Substitutions in an antibody Fv modelled against a DUF3126 family protein

The starting design was an antibody Fv that sat across a strand surface and an adjoining acidic loop of its target, a DUF3126 family protein from Hyphomicrobiales. All structures were computed, and every change in binding reflects a model's assessment of the predicted interface rather than a measurement. Residues are numbered sequentially along each chain, not by an antibody convention.

Target sequence: MDRAELDRLQDYLRRMLNPEIGLATRARVENMAEVILGDEPIGRVTLDDEDGDRSFNVTVPIEMPAVNPNLNEAVRGKFGNQKLRVVPRPKKTDSSEIYLDDEYIAVLFRDDASGRSWTFEMAVLDIDLEPEE

Starting design: VH: EVQLQQSGADLVKPGASVKLSCTASGFFIFLYITHWVKQRPEQGLEWIGRIIALRSHTKYDPKFQGKATITTDTSSNTAYLQLSSLTSEDTAVYYCASRLLFPTKRKDYWGQGTSVTVSS VL: DIQMTQSPASLSASVGETVTITCRASGNVGNLLAWYQQKQGKSPQLLVYSASKLADGVPSRFSGSGSGTQYSLKINSLQPEDFGSYYCQHSLNGTGTFGGGTKLEIK

The predicted pose of the binder on its target:
């Protein structure tokens, strides 16, 4: 990822998730960045450019609280964003859709049968980073 | 088990439209890029276009602009190809193919193909 | 609009031989190039992606190479199951343009 691309991605994630998000890169790891919220690493971004549709995969682990489990609250709390909504799919117990207001932005996958560990996955495409008028 | 199941063979009249389906099982099509490919008997593979289901974002080969419309329905986990104003040149086998939007290792899933025959 | 010129259009070879199929792009495709195998009456199957990476389950006798505008698929020690049609495809800018194909037949 080059710096200009990383800056646009960071700005996008700040708009969609939380204005305090930062992206941190490491030397010699060219296709990955850590997602930082404030001072806390919360997840990672990986780049896929092997098929001409460049995409950035944002992956954030979500832990359900043992007391009063609630996917909406877990996701909202992780990102500090009360506009996020977790919408379960009918007859699908292993994944849910995530919306910002009315916009579908990500999928939440259950990691195991316990239902305590989930993974937020968001794809960001080149078209998402282009200016809109 | 992961697979794409395409709709059955179709015999249609010139000037009509047809809508082909491609239903995924074992994966959530919303996280996939789905392509449609045409193959006439004496010709090779022709790329029609693709949809990124997460954004309903499409691209088409210019030869199919106005001929083909690609859509998805996430509730039924199905991608569609609609062909309009059919002529004898549209007689072909049509394949769908899907791959994960952000894989660490590429894996393609292909449907079995749907034969469309346009006859008077 | 980048076109793919694939050659040869057809090729006859014997089991055990080594063959090479080529694709030339009308412009740089940045290693966004895949190779597919299609056996008679079957769906295409991915062999190579990103110019040189083998797909899972593809035998090591297949190899892809090239860069820029020139790409090749090499099949070492042909087996009976390798006969069929082969296609290159570039995916620059999210497209999927195929080459014209190569029919590989038993001699």
């Amino acid at each position: 990822m080059d710096r200009a691309e990383l800056d646009r991605l960071q700005d996008y994630l700040r708009r969609m998730l939380n204005p305090e998000i930062g992206l941190a890169t490491r030397a010699r790891v060219e296709n990955m960045a850590e997602v930082i919220l404030g001072d806390e690493p919360i997840g990672r971004v990986t780049l896929d450019d092997e098929d001409g549709d460049r995409s950035f995969n944002v992956t954030v682990p979500i832990e359900m609280p043992a007391v009063n489990p609630n996917l909406n609250e877990a996701v909202r709390g992780k990102f500090g964003n009360q506009k996020l909504r977790v919408v379960p799919r009918p007859k699908k117990t292993d994944s849910s859709e995530i919306y910002l207001d009315d916009e579908y932005i990500a999928v939440l996958f259950r990691d195991d049968a316990s239902g305590r560990s989930w993974t937020f996955e968001m794809a960001v495409l080149d078209i998402d980073l282009e200016p809109e008028e | 088990e992961v697979q794409l199941q395409q709709s059955g063979a179709d015999l249609v009249k010139p000037g009509a439209s047809v809508k082909l389906s491609c239903t995924a099982s074992g994966f959530f099509i919303f996280l996939y890029i789905t392509h449609w490919v045409k193959q006439r008997p004496e010709q090779g593979l022709e790329w029609i276009g693709r949809i990124i289901a997460l954004r309903s974002h499409t691209k088409y080969d210019p030869k199919f602009q106005g001929k083909a419309t690609i859509t998805t329905d996430t509730s039924s986990n199905t991608a569609y190809l609609q062909l309009s104003s059919l002529t004898s040149e549209d007689t072909a086998v049509y394949y769908c193919a899907s791959r994960l939007l952000f894989p660490t290792k590429r894996k393609d899933y292909w449907g079995q193909g749907t034969s469309v025959t346009v006859s008077s | 609009d980048i076109q793919m010129t694939q050659s040869p259009a057809s090729l006859s070879a014997s089991v055990g031989e080594t063959v090479t199929i080529t694709c030339r792009a009308s412009g740089n495709v940045g290693n966004l190039l895949a190779w597919y195998q299609q056996k008679q009456g079957k769906s295409p199957q991915l062999l190579v992606y990103s110019a040189s990476k083998l797909a899972d389950g593809v035998p090591s006798r297949f190899s892809g190479s090239g860069s820029g505008t020139q790409y090749s698929l090499k099949i070492n020690s042909l087996q009976p199951e390798d006969f069929g049609s082969y296609y290159c495809q570039h995916s620059l800018n999210g497209t999927g343009t195929f080459g014209g194909g190569t029919k590989l037949e038993i001699k």

The target loop from Asp49 to Arg54 lay between the two antibody chains. Heavy-chain Arg50 and Arg99 formed salt bridges with its Asp53 and Asp51, respectively, while light-chain Leu32, Ser91 and Gly94 lined it. Hydrophobic heavy-chain residues covered target Tyr104, Val107, Phe109, Ala123 and Leu125, and heavy-chain Arg55 paired with target Asp128. Each step modified the best design so far, termed the incumbent.

In the first step, heavy-chain Thr104Tyr with light-chain Leu32Tyr produced tighter predicted binding than the starting design. Light-chain Leu32, in CDR-L1, had rested against target Glu50, Asp51 and Gly52. The tyrosine kept the Asp51 and Gly52 contacts and hydrogen-bonded to Asp49, a plausible benefit of placing a hydroxyl beside an acidic loop. Heavy-chain position 104, in CDR-H3, made no lasting contact in either form, although an indirect contribution could not be excluded. Both substitutions were carried forward.

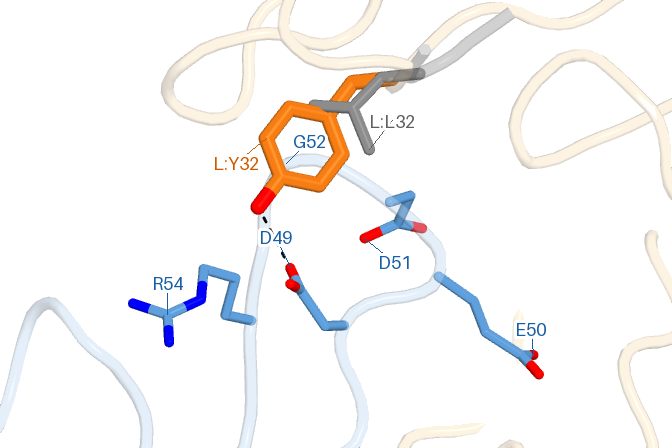
Light-chain Leu32Tyr beside target Asp49 to Gly52, with the old side chain in gray, the new one in orange and target residues in blue. In every panel, a dashed line is a polar contact in that particular model; a bond that most other predictions lack is treated as absent in the text.

The variant carrying light-chain Tyr32Arg and Ser50Lys behaved in the model as a severely compromised binder. It could not be placed reliably on the target and was discarded. Light-chain Tyr32 had hydrogen-bonded to target Asp49, and Ser50, in CDR-L2, to the backbone of target Glu50. Positive charges might seem suited to this loop, but these long, flexible side chains presumably could not reproduce its close fit.

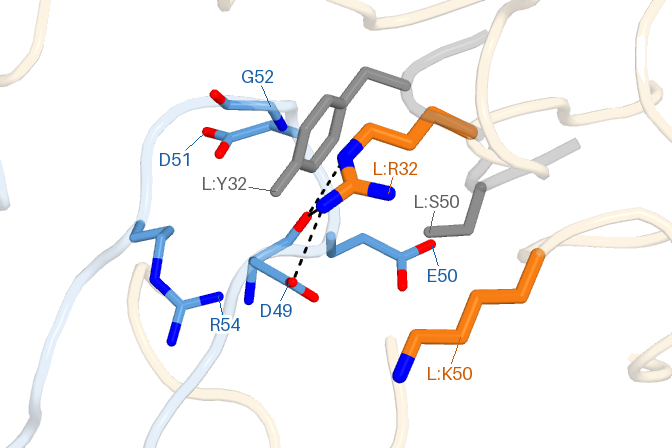
Light-chain Tyr32Arg and Ser50Lys near target Asp49, Glu50, Asp51 and Gly52.

Heavy-chain Arg55Asn with His57Trp, both in CDR-H2, registered a fall in predicted affinity and was not retained. The asparagine still hydrogen-bonded to target Asp128, but lost the arginine's salt bridge to that residue and its hydrogen bond to the Ala123 backbone. The tryptophan lay against target Ile127, as the histidine had. Loss of the charge pair was a likely cause, though the substitutions were not separated.

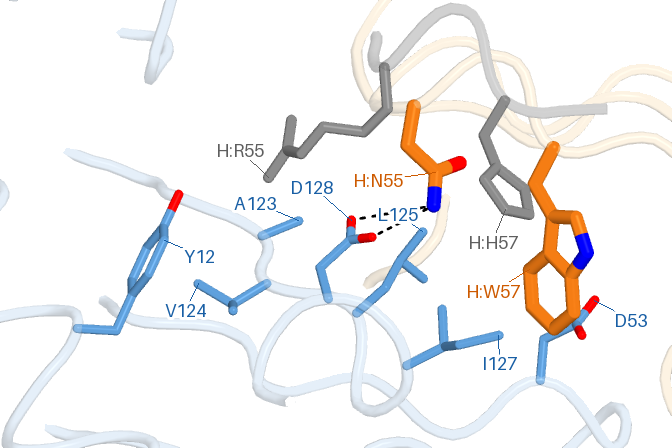
Heavy-chain Arg55Asn and His57Trp near target Ala123, Leu125, Ile127 and Asp128.

With heavy-chain Arg50His, predicted binding went down sharply. The arginine, in CDR-H2, had formed a salt bridge with target Asp53, and without it the model found no dependable arrangement of the complex. Histidine is shorter and mostly neutral, so it probably offered neither the reach nor the charge required. The incumbent stood.

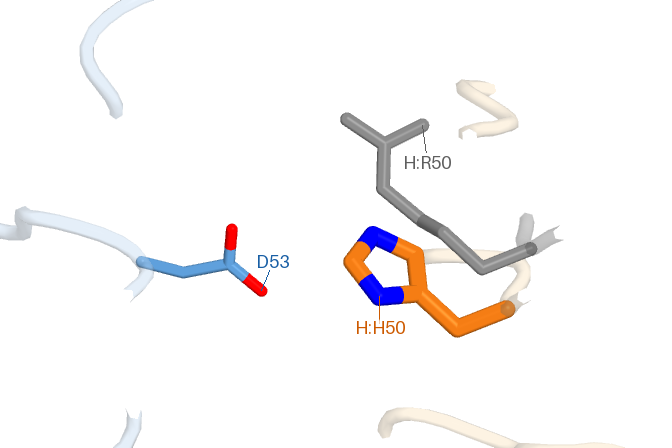
Heavy-chain Arg50His beside target Asp53.

Heavy-chain Arg99Pro, compared with the incumbent, produced far looser predicted binding and was rejected. This CDR-H3 arginine had paired with target Asp51 and hydrogen-bonded to the backbone of Asp53. Proline can do neither and may also have distorted the base of the CDR. The position of the Fv on the target became uncertain.

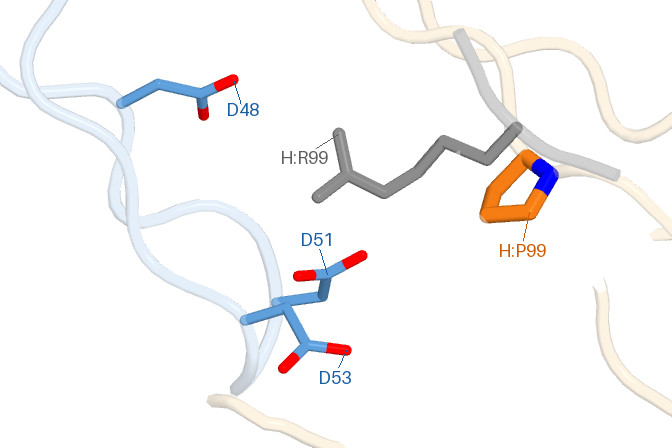
Heavy-chain Arg99Pro, laid onto the earlier design's pose, with target Asp48, Asp51 and Asp53.

The light-chain Gly94His variant was also modelled as a much poorer binder, with no trustworthy binding mode, and was set aside. The glycine, in CDR-L3, had made a backbone-to-backbone hydrogen bond with target Gly52. So close an approach may have left no room for a side chain, or required a backbone conformation that favors glycine.

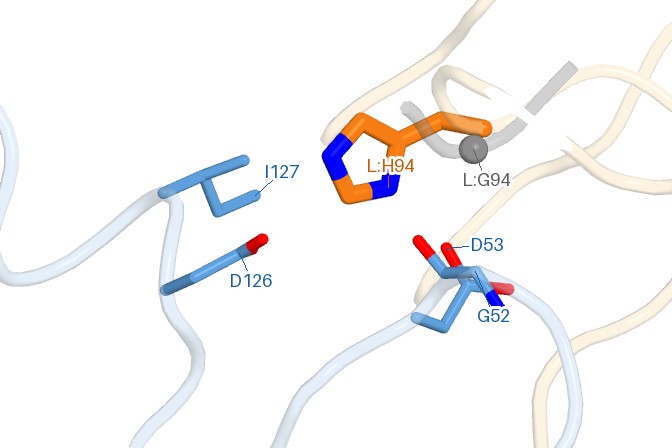
Light-chain Gly94His near target Gly52 and Asp53.

Heavy-chain Phe28Pro with His57Asn registered a rise in predicted affinity, and the pair entered the incumbent. The proline, in CDR-H1, lay against target Arg89 as the phenylalanine had, and the asparagine preserved the contact with target Ile127. Elsewhere, heavy-chain Ile52 regained contact with target Asp53, and light-chain Ser91 gained a backbone hydrogen bond with target Gly52. Proline may have stiffened its loop, but the unchanged partners of the substituted residues did not explain the gain.

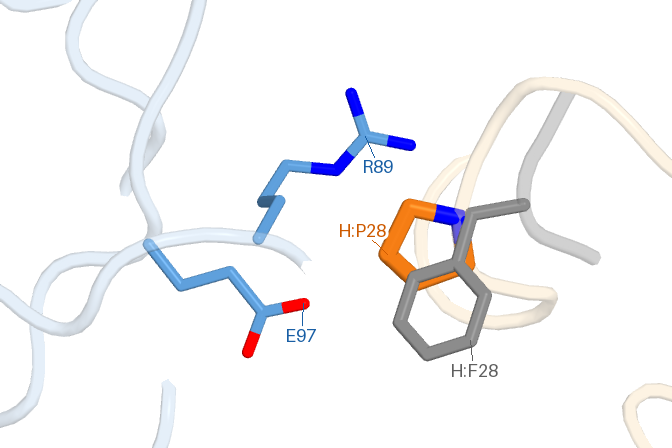
Heavy-chain Phe28Pro beside target Arg89 and Glu97.

For heavy-chain Leu31Met with Arg55Trp, predicted binding dropped steeply, and the incumbent was kept. Heavy-chain Leu31, in CDR-H1, had covered target Tyr104 and Val107, while Arg55 had hydrogen-bonded to target Tyr12 and paired with Asp128. The variant gave no reliable complex to inspect. Methionine is the milder change, so replacing the charged arginine with a bulky ring was the likelier, though unproven, cause.

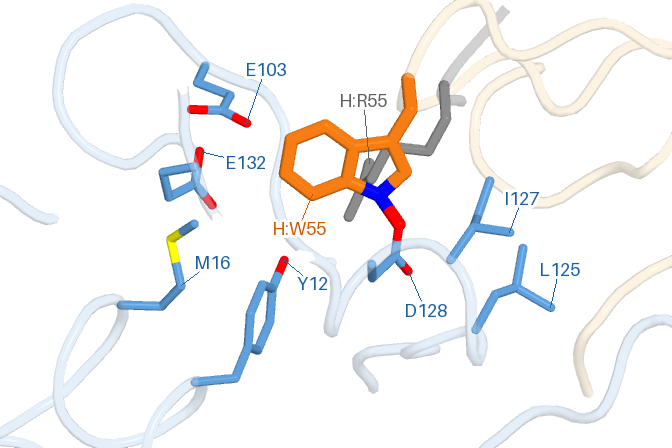
Heavy-chain Arg55Trp near target Tyr12, Leu125, Ile127 and Asp128.

Heavy-chain Ile33Lys with Pro103Lys produced predicted binding equivalent to that of the incumbent and was not adopted. The isoleucine, in CDR-H1, had simply touched target Asp53, whereas its replacement formed salt bridges with Asp51 and Asp53. Position 103, in CDR-H3, only grazed the target in either form. The new charge pairs may have been offset by the cost of desolvating lysine, or by the loss of hydrogen bonds from light-chain Ser91 to target Gly52.

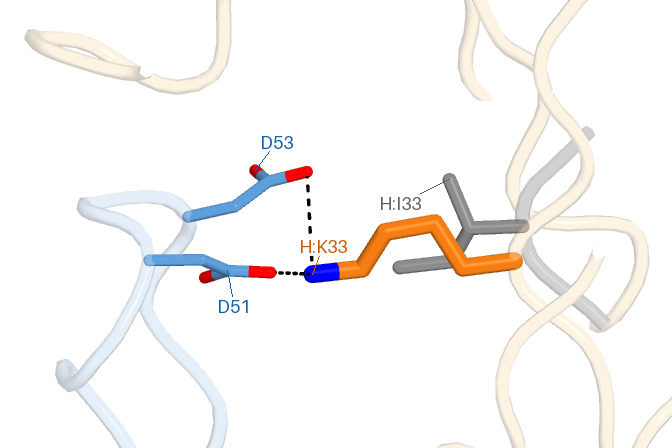
Heavy-chain Ile33Lys beside target Asp51 and Asp53.

The variant with heavy-chain Leu31Lys and Leu101Ile behaved as a weaker binder in the prediction and was dropped. The lysine left target Tyr104 and Val107 to lie against Phe109 and pair with Glu121. In CDR-H3, the isoleucine only brushed target Ala123, on which the leucine had rested. The new salt bridge apparently did not compensate for the lost hydrophobic packing.

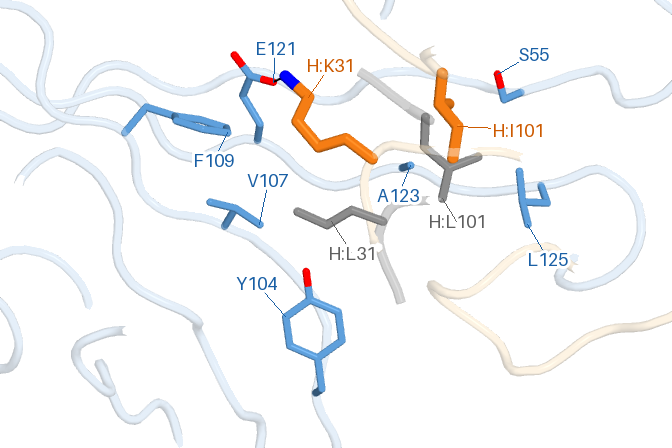
Heavy-chain Leu101Ile and Leu31Lys near target Tyr104, Val107, Phe109, Glu121 and Ala123.

Heavy-chain Phe102Leu registered a large rise in predicted affinity and became the incumbent. The phenylalanine, in CDR-H3, had contacted target Val107, Glu121, Met122 and Ala123, whereas the leucine settled against Phe109 and Glu121. Its neighbors also engaged, with heavy-chain Leu101 reaching target Leu125 and heavy-chain Pro103 meeting target Asn57 and Glu121. A smaller side chain that remained hydrophobic seemed to let the whole loop seat more closely on the strands.

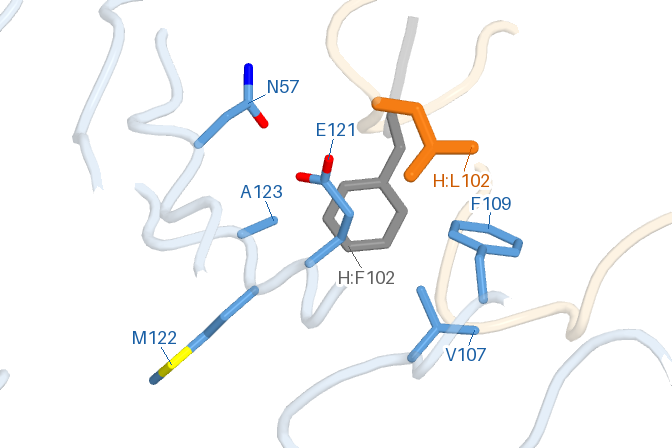
Heavy-chain Phe102Leu among target Val107, Phe109, Glu121, Met122 and Ala123.

With heavy-chain Pro28Tyr and Leu102Gln, predicted binding went down markedly, and neither was kept. The tyrosine retained the proline's contact with target Arg89 but not that with Glu97. The glutamine hydrogen-bonded to target Glu121 but gave up the leucine's packing on Phe109. Heavy-chain Phe27 also left target Phe109, and heavy-chain Leu101 left target Ala123. The polar bond was probably a poor exchange for this nonpolar cover, although the tyrosine may have shared responsibility.

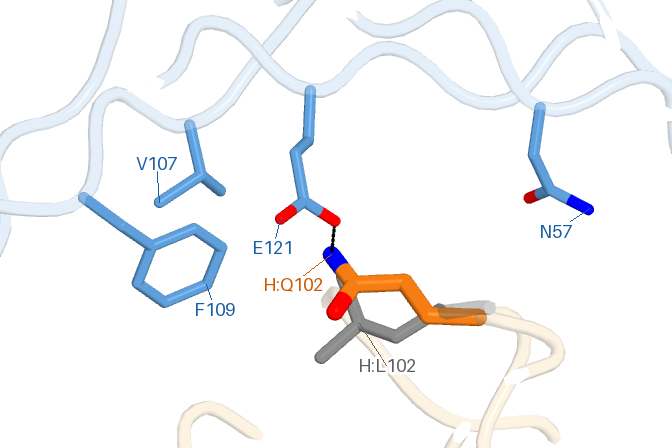
Heavy-chain Leu102Gln near target Asn57, Val107, Phe109 and Glu121.

Heavy-chain Leu101Val, relative to the incumbent, produced much looser predicted binding and was rejected. The leucine had spanned target Ala123 and Leu125, but the shorter valine reached only Ala123. Light-chain Gly94 also lost its hydrogen bond to target Gly52. Together with the earlier isoleucine variant, this suggested that a side chain branching next to the backbone fitted the site poorly.

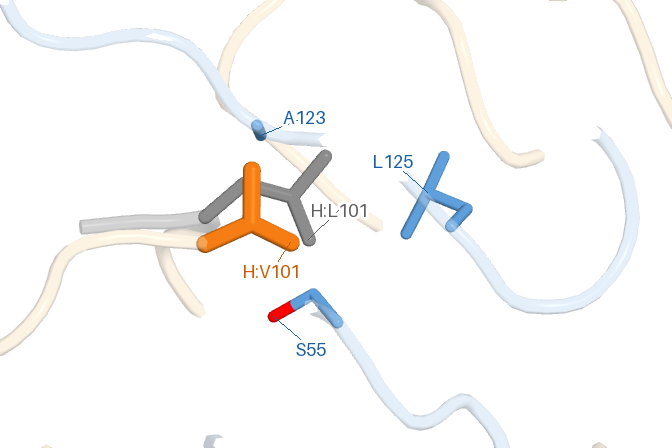
Heavy-chain Leu101Val beside target Ser55, Ala123 and Leu125.

The heavy-chain Phe30Trp variant behaved in the model much like the incumbent, which was retained. Either ring at this CDR-H1 position lay against target Tyr104. The site evidently had room for the larger aromatic but offered it no additional partner.

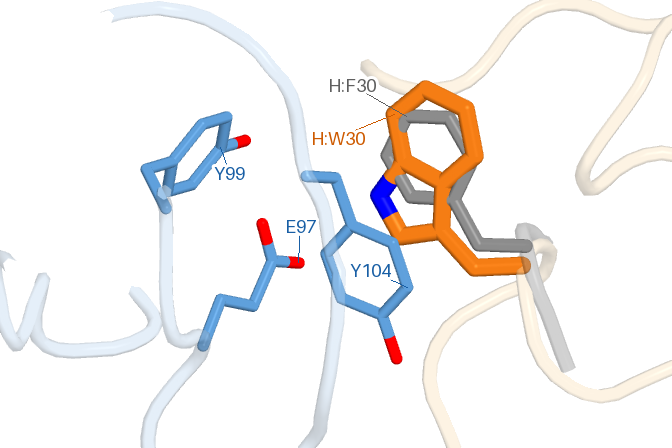
Heavy-chain Phe30Trp near target Glu97, Tyr99 and Tyr104.

Heavy-chain Leu54Arg with light-chain Tyr49Phe registered a fall in predicted affinity and was not carried forward. The leucine, in CDR-H2, had packed against target Tyr104 and Ala123. The arginine stayed on Tyr104, hydrogen-bonded to the Ala123 backbone and paired with Asp128, but heavy-chain Arg55 lost its hydrogen bond to target Tyr12, perhaps because the adjacent arginines competed. The light-chain framework phenylalanine kept the tyrosine's contact with target Glu50, although neighboring light-chain Ser50 lost its hydrogen bond there. Either substitution could have been responsible.

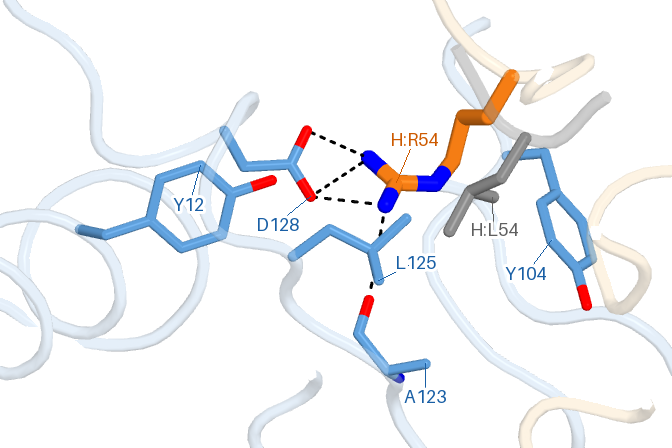
Heavy-chain Leu54Arg near target Tyr12, Tyr104, Ala123 and Asp128.

The best design overall was the incumbent established by heavy-chain Phe102Leu, which also carried heavy-chain Phe28Pro, His57Asn and Thr104Tyr and light-chain Leu32Tyr. Its interface was modelled with confidence, and it was predicted to bind far better than the starting design.

Final design: VH: EVQLQQSGADLVKPGASVKLSCTASGFPIFLYITHWVKQRPEQGLEWIGRIIALRSNTKYDPKFQGKATITTDTSSNTAYLQLSSLTSEDTAVYYCASRLLLPYKRKDYWGQGTSVTVSS VL: DIQMTQSPASLSASVGETVTITCRASGNVGNYLAWYQQKQGKSPQLLVYSASKLADGVPSRFSGSGSGTQYSLKINSLQPEDFGSYYCQHSLNGTGTFGGGTKLEIK

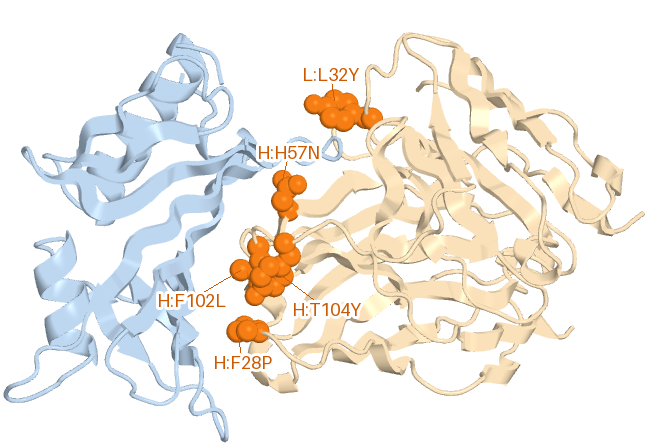
The whole final complex, with the target in pale blue, the binder in pale orange and side chains that differ from the start as orange spheres.

At the target's acidic loop, the predictions favored arginines at heavy-chain positions 50 and 99, facing Asp53 and Asp51, and glycine at light-chain position 94 against Gly52. Light-chain Tyr32 and Ser50 supplied neutral hydrogen bonds to the same loop. On the strands, they favored leucine at heavy-chain position 101 over target Ala123 and Leu125, and at position 102 against target Phe109 and Glu121. With less certainty, they supported heavy-chain Leu31, Leu54 and Arg55, the last paired with target Asp128, and the combination of heavy-chain Pro28 and Asn57. Either aromatic tested served at heavy-chain position 30. The changes to avoid, according to the predictions, were removing the anchoring arginines, enlarging light-chain Gly94, shortening heavy-chain Leu101 and trading hydrophobic packing for polar contacts. Although the target surface was acidic, no variant that added positive charge improved predicted binding.